Side-chain swaps in a nanobody designed against ribosomal RNA large subunit methyltransferase H

The target was ribosomal RNA large subunit methyltransferase H from the Patescibacteria group.

Target sequence: MLDVTILAVGKIKEKYFAEAISEYAKRLKPYASLKFVELGSIAFKEFSREKAKNDEGKKITSYLDRNGDKYAIILDERGINFSSQKFSKYLQELNKPIVFVVGGAVGLSKEVLERADYIMTLSSFTLPHELARLVLVEQIYRAVAIASNKTYHY

Starting nanobody, numbered sequentially along the chain: EVQLVESGGGLVQPGGSLRLSCAASGFKISLYAMSWVRQAPGKGLEWIGRIEPNESTYYNPSLKSLVTISRDNSKNTLYLQMNSLRAEDTATYYCARVRPYYGPNGDGLDSIGYWGQGTTVTVSS

The two are predicted to dock like this:
Amino acid sequence: MLDVTILAVGKIKEKYFAEAISEYAKRLKPYASLKFVELGSIAFKEFSREKAKNDEGKKITSYLDRNGDKYAIILDERGINFSSQKFSKYLQELNKPIVFVVGGAVGLSKEVLERADYIMTLSSFTLPHELARLVLVEQIYRAVAIASNKTYHY
Amino acid sequence: EVQLVESGGGLVQPGGSLRLSCAASGFKISLYAMSWVRQAPGKGLEWIGRIEPNESTYYNPSLKSLVTISRDNSKNTLYLQMNSLRAEDTATYYCARVRPYYGPNGDGLDSIGYWGQGTTVTVSS
Repeated sequence: MLDVTILAVGKIKEKYFAEAISEYAKRLKPYASLKFVELGSIAFKEFSREKAKNDEGKKITSYLDRNGDKYAIILDERGINFSSQKFSKYLQELNKPIVFVVGGAVGLSKEVLERADYIMTLSSFTLPHELARLVLVEQIYRAVAIASNKTYHY
Repeated sequence: EVQLVESGGGLVQPGGSLRLSCAASGFKISLYAMSWVRQAPGKGLEWIGRIEPNESTYYNPSLKSLVTISRDNSKNTLYLQMNSLRAEDTATYYCARVRPYYGPNGDGLDSIGYWGQGTTVTVSS
């Protein structure tokens, strides 16, 4: 059974994102232990963006240090992109608890990126963080559907 | 324990080809970025290229037409194919397991976590 935590900065504000994420989380229940952990975002002005990024980063690395048994996959635009088939194979081969890290509006600090066990991207496009969470949950469901030979993936 | 053992080096004539192998143990080669690096006698390290878990390859631009990196996951083995070898390709060749790559500062040598012992290639008439 897949063991996944999604660690994210900030709350889902739009109800339609929350509902879509909840639907895929429901579909995942037979195949995965899925947990959401939300960290508070840091409000910022332009000149304080770097401080907000560093303060959010300390919250993230503090969580990862307390959960050192988990394999930390950081979502960042500069990361490696997977096809759905290769992502499914990658998750099947990990065979350990996973934490995916999704940053907030200010992005991820260098400290967080250096703490990663792996860095991946969902798209070459920039995605808003709420949409990124939805896409991530859907791709995790797609990965388990592929592993189980369900007809969901073509 | 992570171990990387290179083989396939030796003497080769200019213009020749050679395939180097790197047998990995203690981890699944399919789950990590893997690199080839070389060091000519009396010179610094030179990054050759990398293969990622998604099978994408990246090469040093000065070498990209001469080398090909591949792997065989069933044998847990990384390969370096080298063609049109020249005297300046004489070096000790190392395979390496790379820490996760992030951003442009992670290219080449600064992200390497584990090294093999190397295999020596000599290109001479």

All structures and outcomes described here were computed, and none was confirmed by experiment.

The first mutant carried S30G and P53I. In the starting binder, Ser30 of CDR1 hydrogen-bonded to target Glu93, and Pro53 of CDR2 rested against target Phe82, Tyr90 and Tyr118. The mutant was predicted to bind far less avidly than the starting design, which remained the incumbent. It could not be placed reliably on the target. Isoleucine may have crowded the aromatic rings, while glycine removed a hydroxyl and may have loosened CDR1.

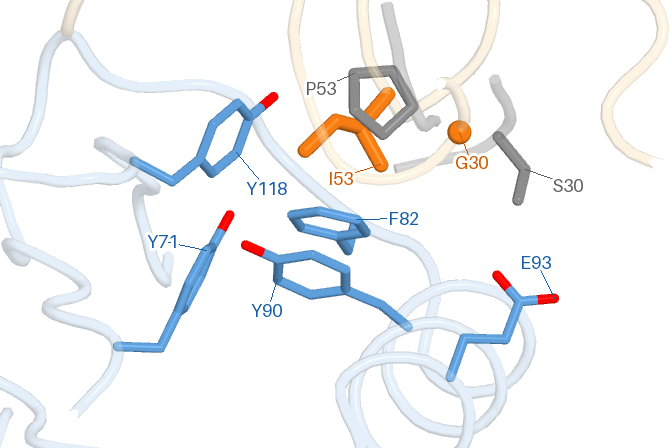
P53I and S30G near target Phe82, Tyr90, Glu93 and Tyr118, with old side chains gray, new ones orange and target residues blue. Dashes in these pictures mark polar contacts in a single prediction; a bond that most other predictions lack is treated as absent in the text.

The second mutant combined P100M and G103W in CDR3. Binder Pro100 lay against target Ala116, Asp117 and Tyr118, whereas binder Gly103 had no consistent partner. These swaps produced much weaker predicted binding, with no dependable binding geometry. Proline restricts a backbone and glycine permits unusual turns, so either replacement could have reshaped the loop.

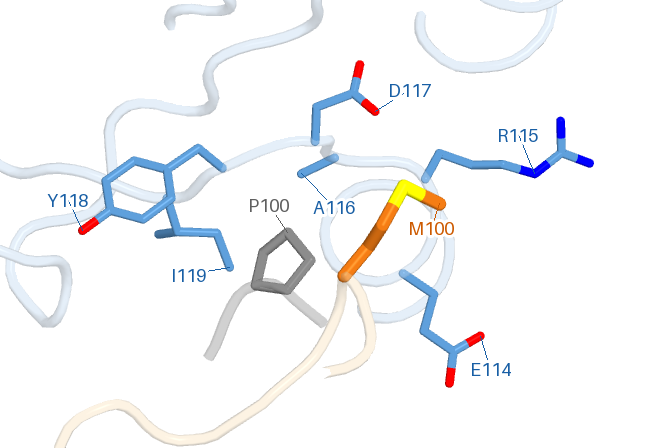
P100M beside target Ala116, Asp117 and Tyr118.

S30M and Y32P came next, replacing the serine that bonded to target Glu93 and a CDR1 tyrosine with no lasting contact. The pair appeared favorable to predicted binding and was carried forward. Met30 lay against target Tyr90 and Glu93, while Pro32 made no stable contact. Binder Leu31 gained a backbone hydrogen bond to target Tyr90, and binder Tyr102 reached target Arg78, although binder Leu31 and Asn54 drew away from target Glu93 and Ile80, respectively. Methionine's nonpolar reach or proline's stiffening of the loop could have been responsible.

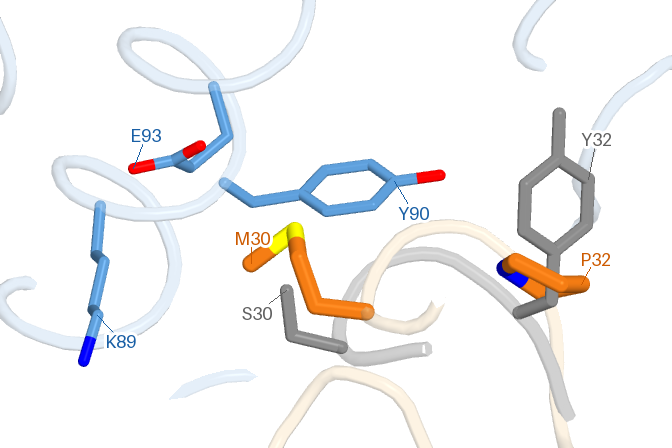
S30M and Y32P with target Lys89, Tyr90 and Glu93.

The new incumbent then received P53A and I112V. Binder Pro53 sat against target Phe82, Tyr90 and Tyr118, and Ile112 of CDR3 had no regular contact. This mutant was expected to bind more avidly and became the incumbent. Ala53 kept the aromatic contacts and added a backbone hydrogen bond to target Tyr118, plausibly because alanine has the amide hydrogen that proline lacks. Binder Asn54 engaged target Ile80 and Lys86, and binder Tyr101 reached target Lys110, while binder Tyr102 left target Arg78, Leu113 and Ile119. Val112 stayed off the interface, though an indirect contribution could not be excluded.

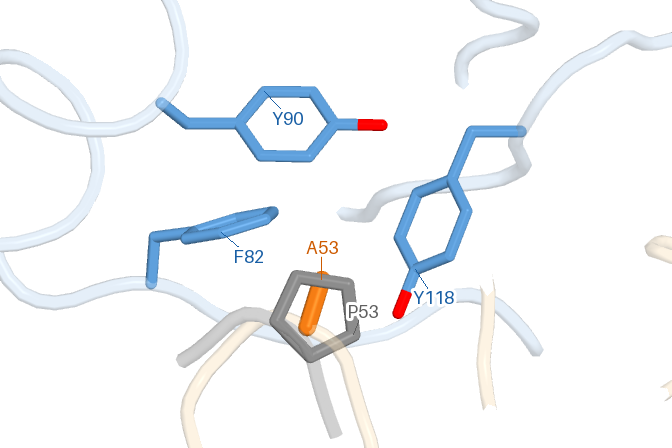
P53A among target Phe82, Tyr90 and Tyr118.

The fifth mutant carried P32A, E52R and A53L. Binder Pro32 grazed target Tyr118, binder Glu52 hydrogen-bonded to that tyrosine and leaned on target Ile80, and binder Ala53 occupied the aromatic cluster. The computed result was much weaker binding, and no trustworthy complex emerged. Charge reversal at position 52 and added bulk at 53 were both plausible causes.

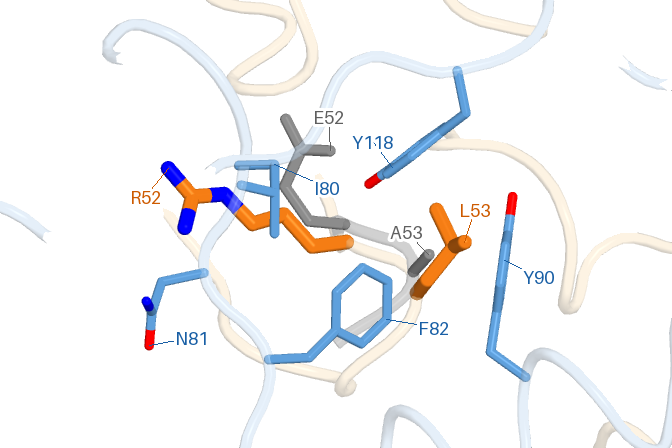
A53L and E52R, overlaid on the earlier pose, near target Ile80, Phe82, Tyr90 and Tyr118.

M30S was then paired with A53V. Binder Met30 by now touched target Lys89, Tyr90 and Glu93, and binder Ala53 also met that tyrosine. These swaps seemed strongly unfavorable to predicted binding, and the binder's position became uncertain. Because Ser30 had been compatible with the starting interface, suspicion fell more on valine, whose branching close to the backbone may have fitted poorly among the rings.

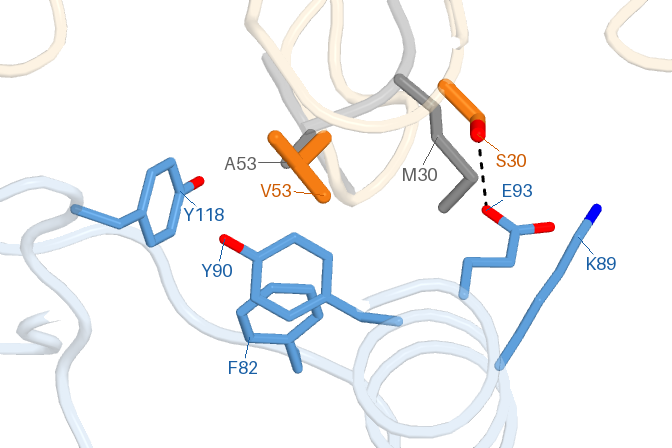
A53V and M30S with target Phe82, Lys89, Tyr90, Glu93 and Tyr118.

The seventh mutant, P32D with A33P, altered neighboring CDR1 residues that only brushed target Tyr118. It was predicted to bind far less avidly than the incumbent. Pro33 settled against target Tyr118 and Asp32 skimmed target Tyr71, while binder Met30 and Tyr101 lost target Tyr90 and Lys110, respectively. These modest changes did not explain so large a drop. An acid near target Asp117, or strain from the relocated proline, may have contributed.

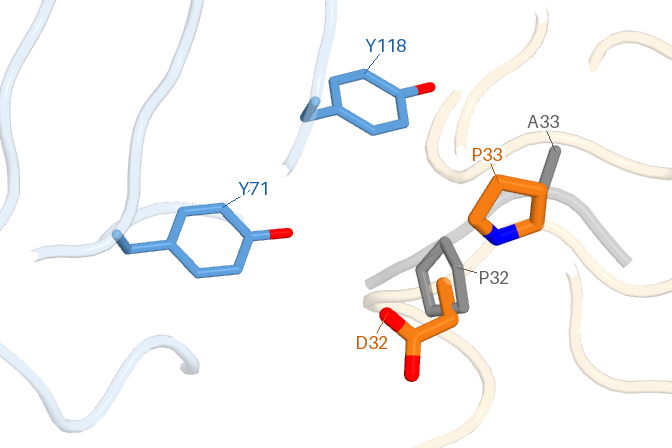
A33P and P32D near target Tyr71 and Tyr118.

P32H and N54D followed. Binder Pro32 was peripheral, but binder Asn54 lay against target Ile80 and Phe82, hydrogen-bonded to the backbone of target Asn81, and used its own backbone to bond to target Lys86. The swaps produced much weaker modelled binding. Asp54 kept these contacts except the bond to target Asn81, probably because a carboxylate cannot donate a hydrogen bond as an amide can. His32 lightly met target Tyr71, Asp117 and Tyr118, and other CDR1 and CDR3 contacts shifted, so neither swap could be blamed alone.

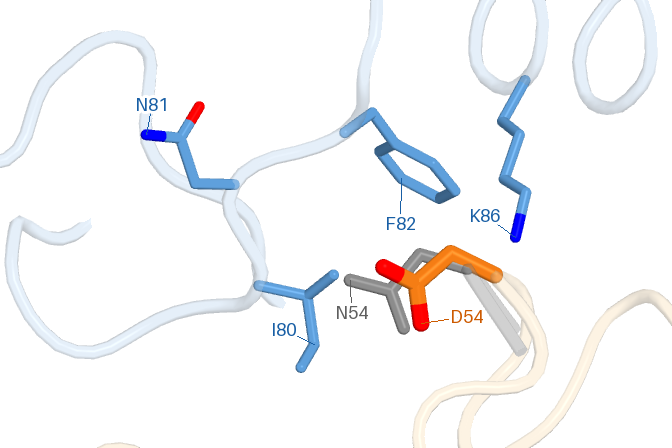
N54D beside target Ile80, Asn81, Phe82 and Lys86.

The ninth mutant combined M30W, A53N and N54D. Binder Met30 lay along the target helix bearing Tyr90, while binder Ala53 and Asn54 shared target Phe82. The combination appeared highly unfavorable to predicted binding and left no reliable contacts to inspect. Aspartate again removed a hydrogen-bond donor, and the larger residues at 30 and 53 may have lacked room.

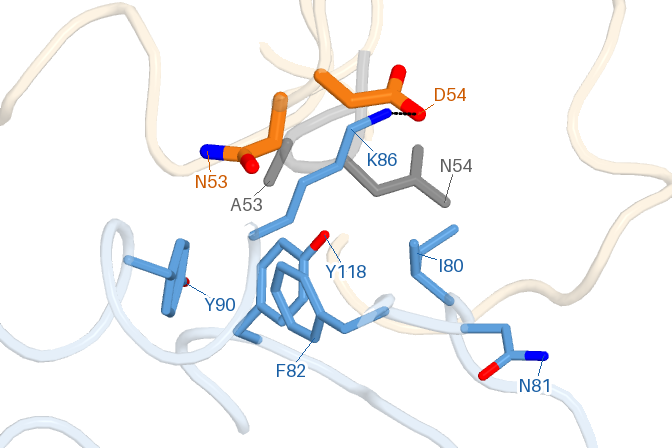
N54D and A53N with target Asn81, Phe82, Tyr90 and Tyr118.

P32N, E52A and P100A were tried together. Binder Pro32 skimmed target Tyr118, binder Glu52 bonded to it, and binder Pro100 covered target Ala116 and Asp117. The mutant was expected to bind much less avidly than the incumbent, and its placement was unresolved. Losing the glutamate's hydrogen bond while freeing two loops of proline restraints offered a possible explanation.

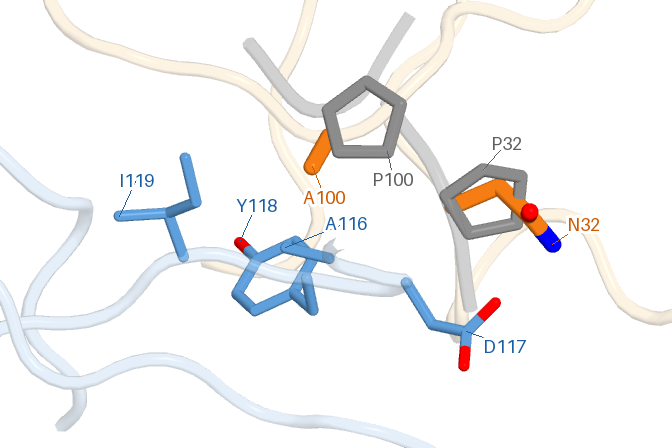
P100A and P32N near target Ala116, Asp117 and Tyr118.

The eleventh mutant paired L31F with N54D. Binder Leu31 nestled against target Tyr90 and Leu94, with a backbone hydrogen bond to the former, and binder Asn54 held the target loop around Asn81. The pair gave far weaker predicted binding and no credible arrangement of the complex. Phenylalanine may have been too large, but N54D, already present in other poorly performing mutants, could have sufficed.

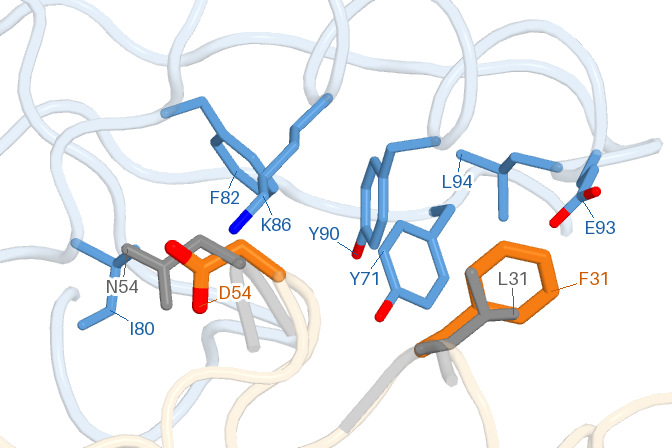
L31F and N54D with target Ile80, Phe82, Tyr90 and Leu94.

L31I and P100L next replaced the leucine on target Tyr90 and Leu94 and the proline on target Ala116 and Asp117. They seemed unfavorable to predicted binding, though less severely than the preceding swaps. Ile31 retained leucine's contacts and added target Tyr71 and Glu93. Leu100 found no lasting partner, and binder Tyr101 lost target Lys110 and Leu113, suggesting that the proline had helped position its neighbor.

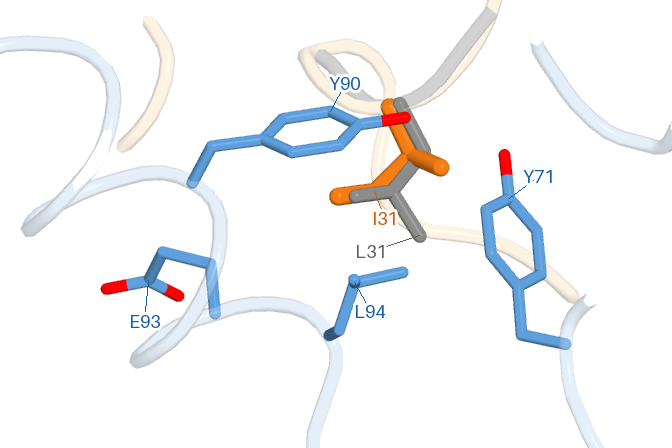
L31I among target Tyr71, Tyr90, Glu93 and Leu94.

The thirteenth mutant carried L31S, N54F and Y101R. Binder Leu31 touched target Tyr90 and Leu94, binder Asn54 bonded to target Asn81, and binder Tyr101 spread across target Lys110, Leu113, Glu114 and Ile119. It was predicted to bind far less avidly than the incumbent and adopted no well-defined orientation. Each CDR had lost a side chain used at the interface, so the damage may have been shared.

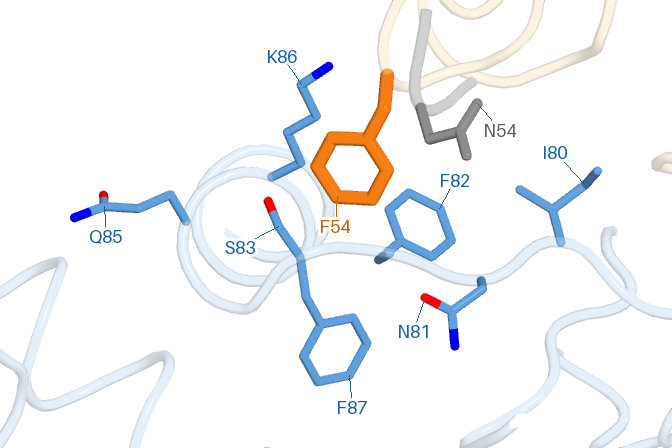
N54F, overlaid on the earlier pose, near target Ile80, Asn81, Phe82 and Lys86.

A53Y and N54I then changed the CDR2 residues facing the target's aromatic cluster and Asn81 loop. They produced much weaker computed binding, with no contacts that could be assigned confidently. Tyrosine probably exceeded the space available to alanine, and isoleucine had no side-chain group to replace asparagine's hydrogen bond.

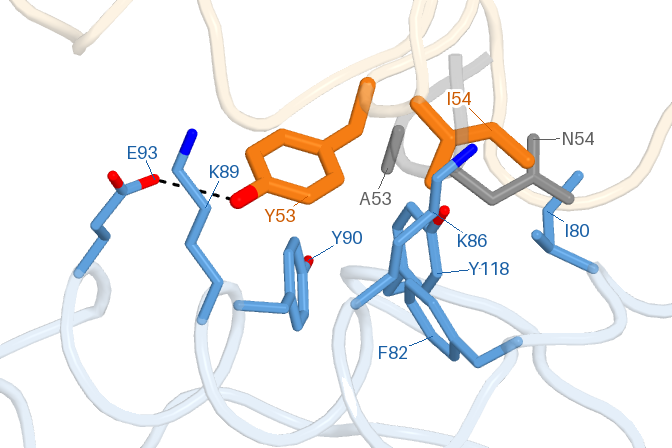
A53Y and N54I with target Ile80, Phe82, Tyr90 and Tyr118.

The fifteenth mutant, N54E with Y101Q, replaced the amide bonded to target Asn81 and the ring lying across target Leu113 and Ile119. The pair appeared strongly unfavorable to modelled binding. Glu54, like aspartate, kept target Ile80, Phe82 and Lys86 but lost the Asn81 bond, and Gln101 merely grazed target Ile119. Binder Pro100 gained target Tyr118, and binder Tyr102 gained target Arg78 and Leu113, apparently without compensating for the missing amide and ring.

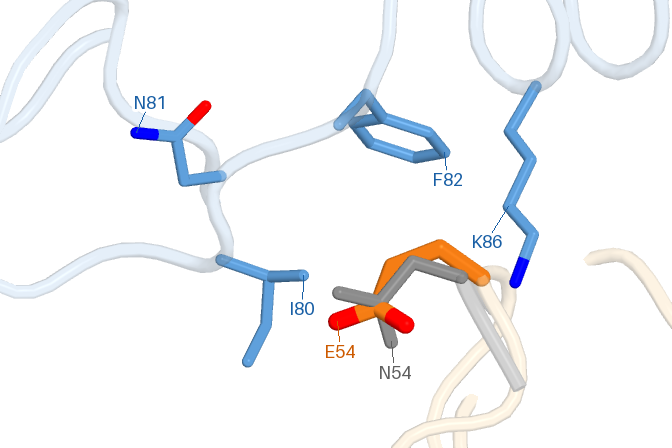
N54E beside target Ile80, Asn81, Phe82 and Lys86.

K28R was next combined with E52I. Binder Lys28 formed a salt bridge with target Glu93 and bonded to its backbone, while binder Glu52 engaged target Ile80 and Tyr118. The mutant was expected to bind far less avidly than the incumbent. The binder shifted, with Arg28 pairing with target Asp69 and Ile52 only brushing target Tyr90. The backbone hydrogen bonds of binder Leu31 and Ala53 disappeared, as did the salt bridge from binder Glu55 to target Lys86. Either original residue may have helped hold the interface in register.

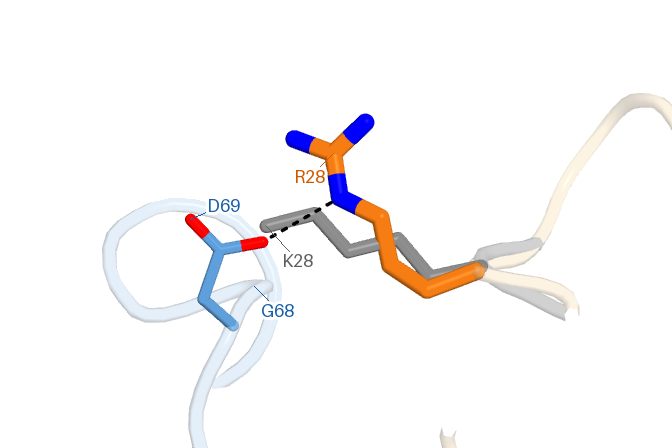
K28R near target Gly68 and Asp69, with the earlier binder overlaid on the new pose.

The seventeenth mutant carried P32K, G108S and L109I. Binder Pro32 made only glancing contact with target Tyr118, and Gly108 and Leu109 of CDR3 had no steady partners. These swaps produced tighter predicted binding and were all retained. Lys32 hydrogen-bonded to the backbone of target Asp117, while Ser108 and Ile109 stayed off the interface and binder Met30 lost target Tyr90. Lysine's reach and positive charge plausibly suited this acidic spot, although indirect effects of the CDR3 swaps remained possible.

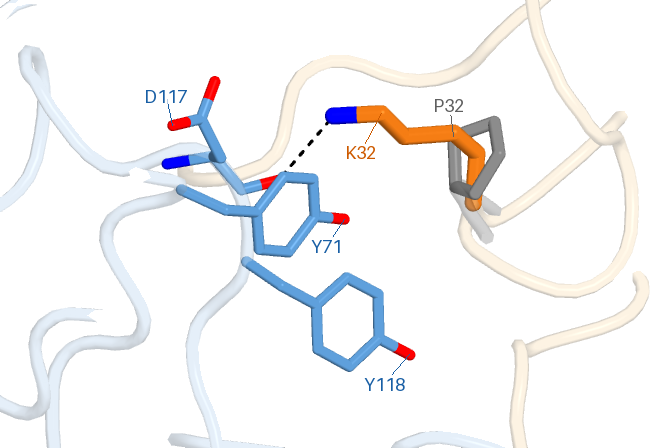
P32K near target Tyr71, Asp117 and Tyr118.

This mutant was the best design overall and was predicted to bind far better than the starting nanobody, from which it differed by S30M, Y32K, P53A, G108S, L109I and I112V.

Final sequence: EVQLVESGGGLVQPGGSLRLSCAASGFKIMLKAMSWVRQAPGKGLEWIGRIEANESTYYNPSLKSLVTISRDNSKNTLYLQMNSLRAEDTATYYCARVRPYYGPNGDSIDSVGYWGQGTTVTVSS

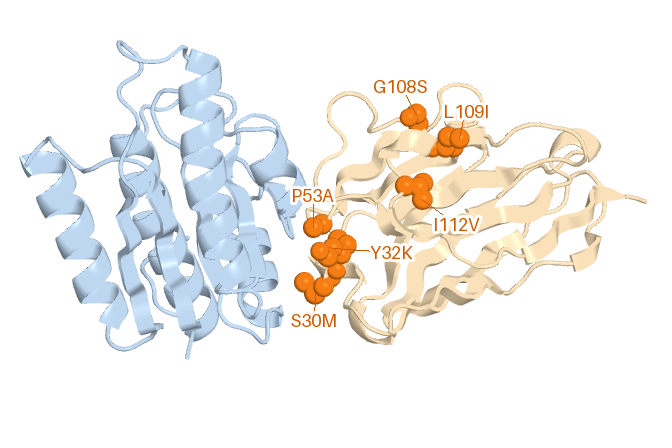
The final complex, with the target pale blue, the binder pale orange and side chains that differ from the start as orange spheres.

Because every mutant carried several swaps, preferences at single positions remained inferences. In CDR2, the predictions favored a small residue with a free backbone amide at 53, against target Phe82, Tyr90 and Tyr118. They also favored asparagine at 54 for the target Asn81 backbone, with glutamates retained at 52 and 55 for target Tyr118 and Lys86. In CDR1, they favored lysine at 28 and methionine at 30 near target Glu93, an aliphatic residue at 31 on target Tyr90 and Leu94, and lysine at 32 reaching target Asp117. In CDR3, they favored proline at 100 and tyrosine at 101, with the aromatic ring across target Leu113 and Ile119. The predictions argued against branched or larger side chains at 53, acidic or hydrophobic ones at 54, and the loss of binder Glu52, Pro100 or Tyr101.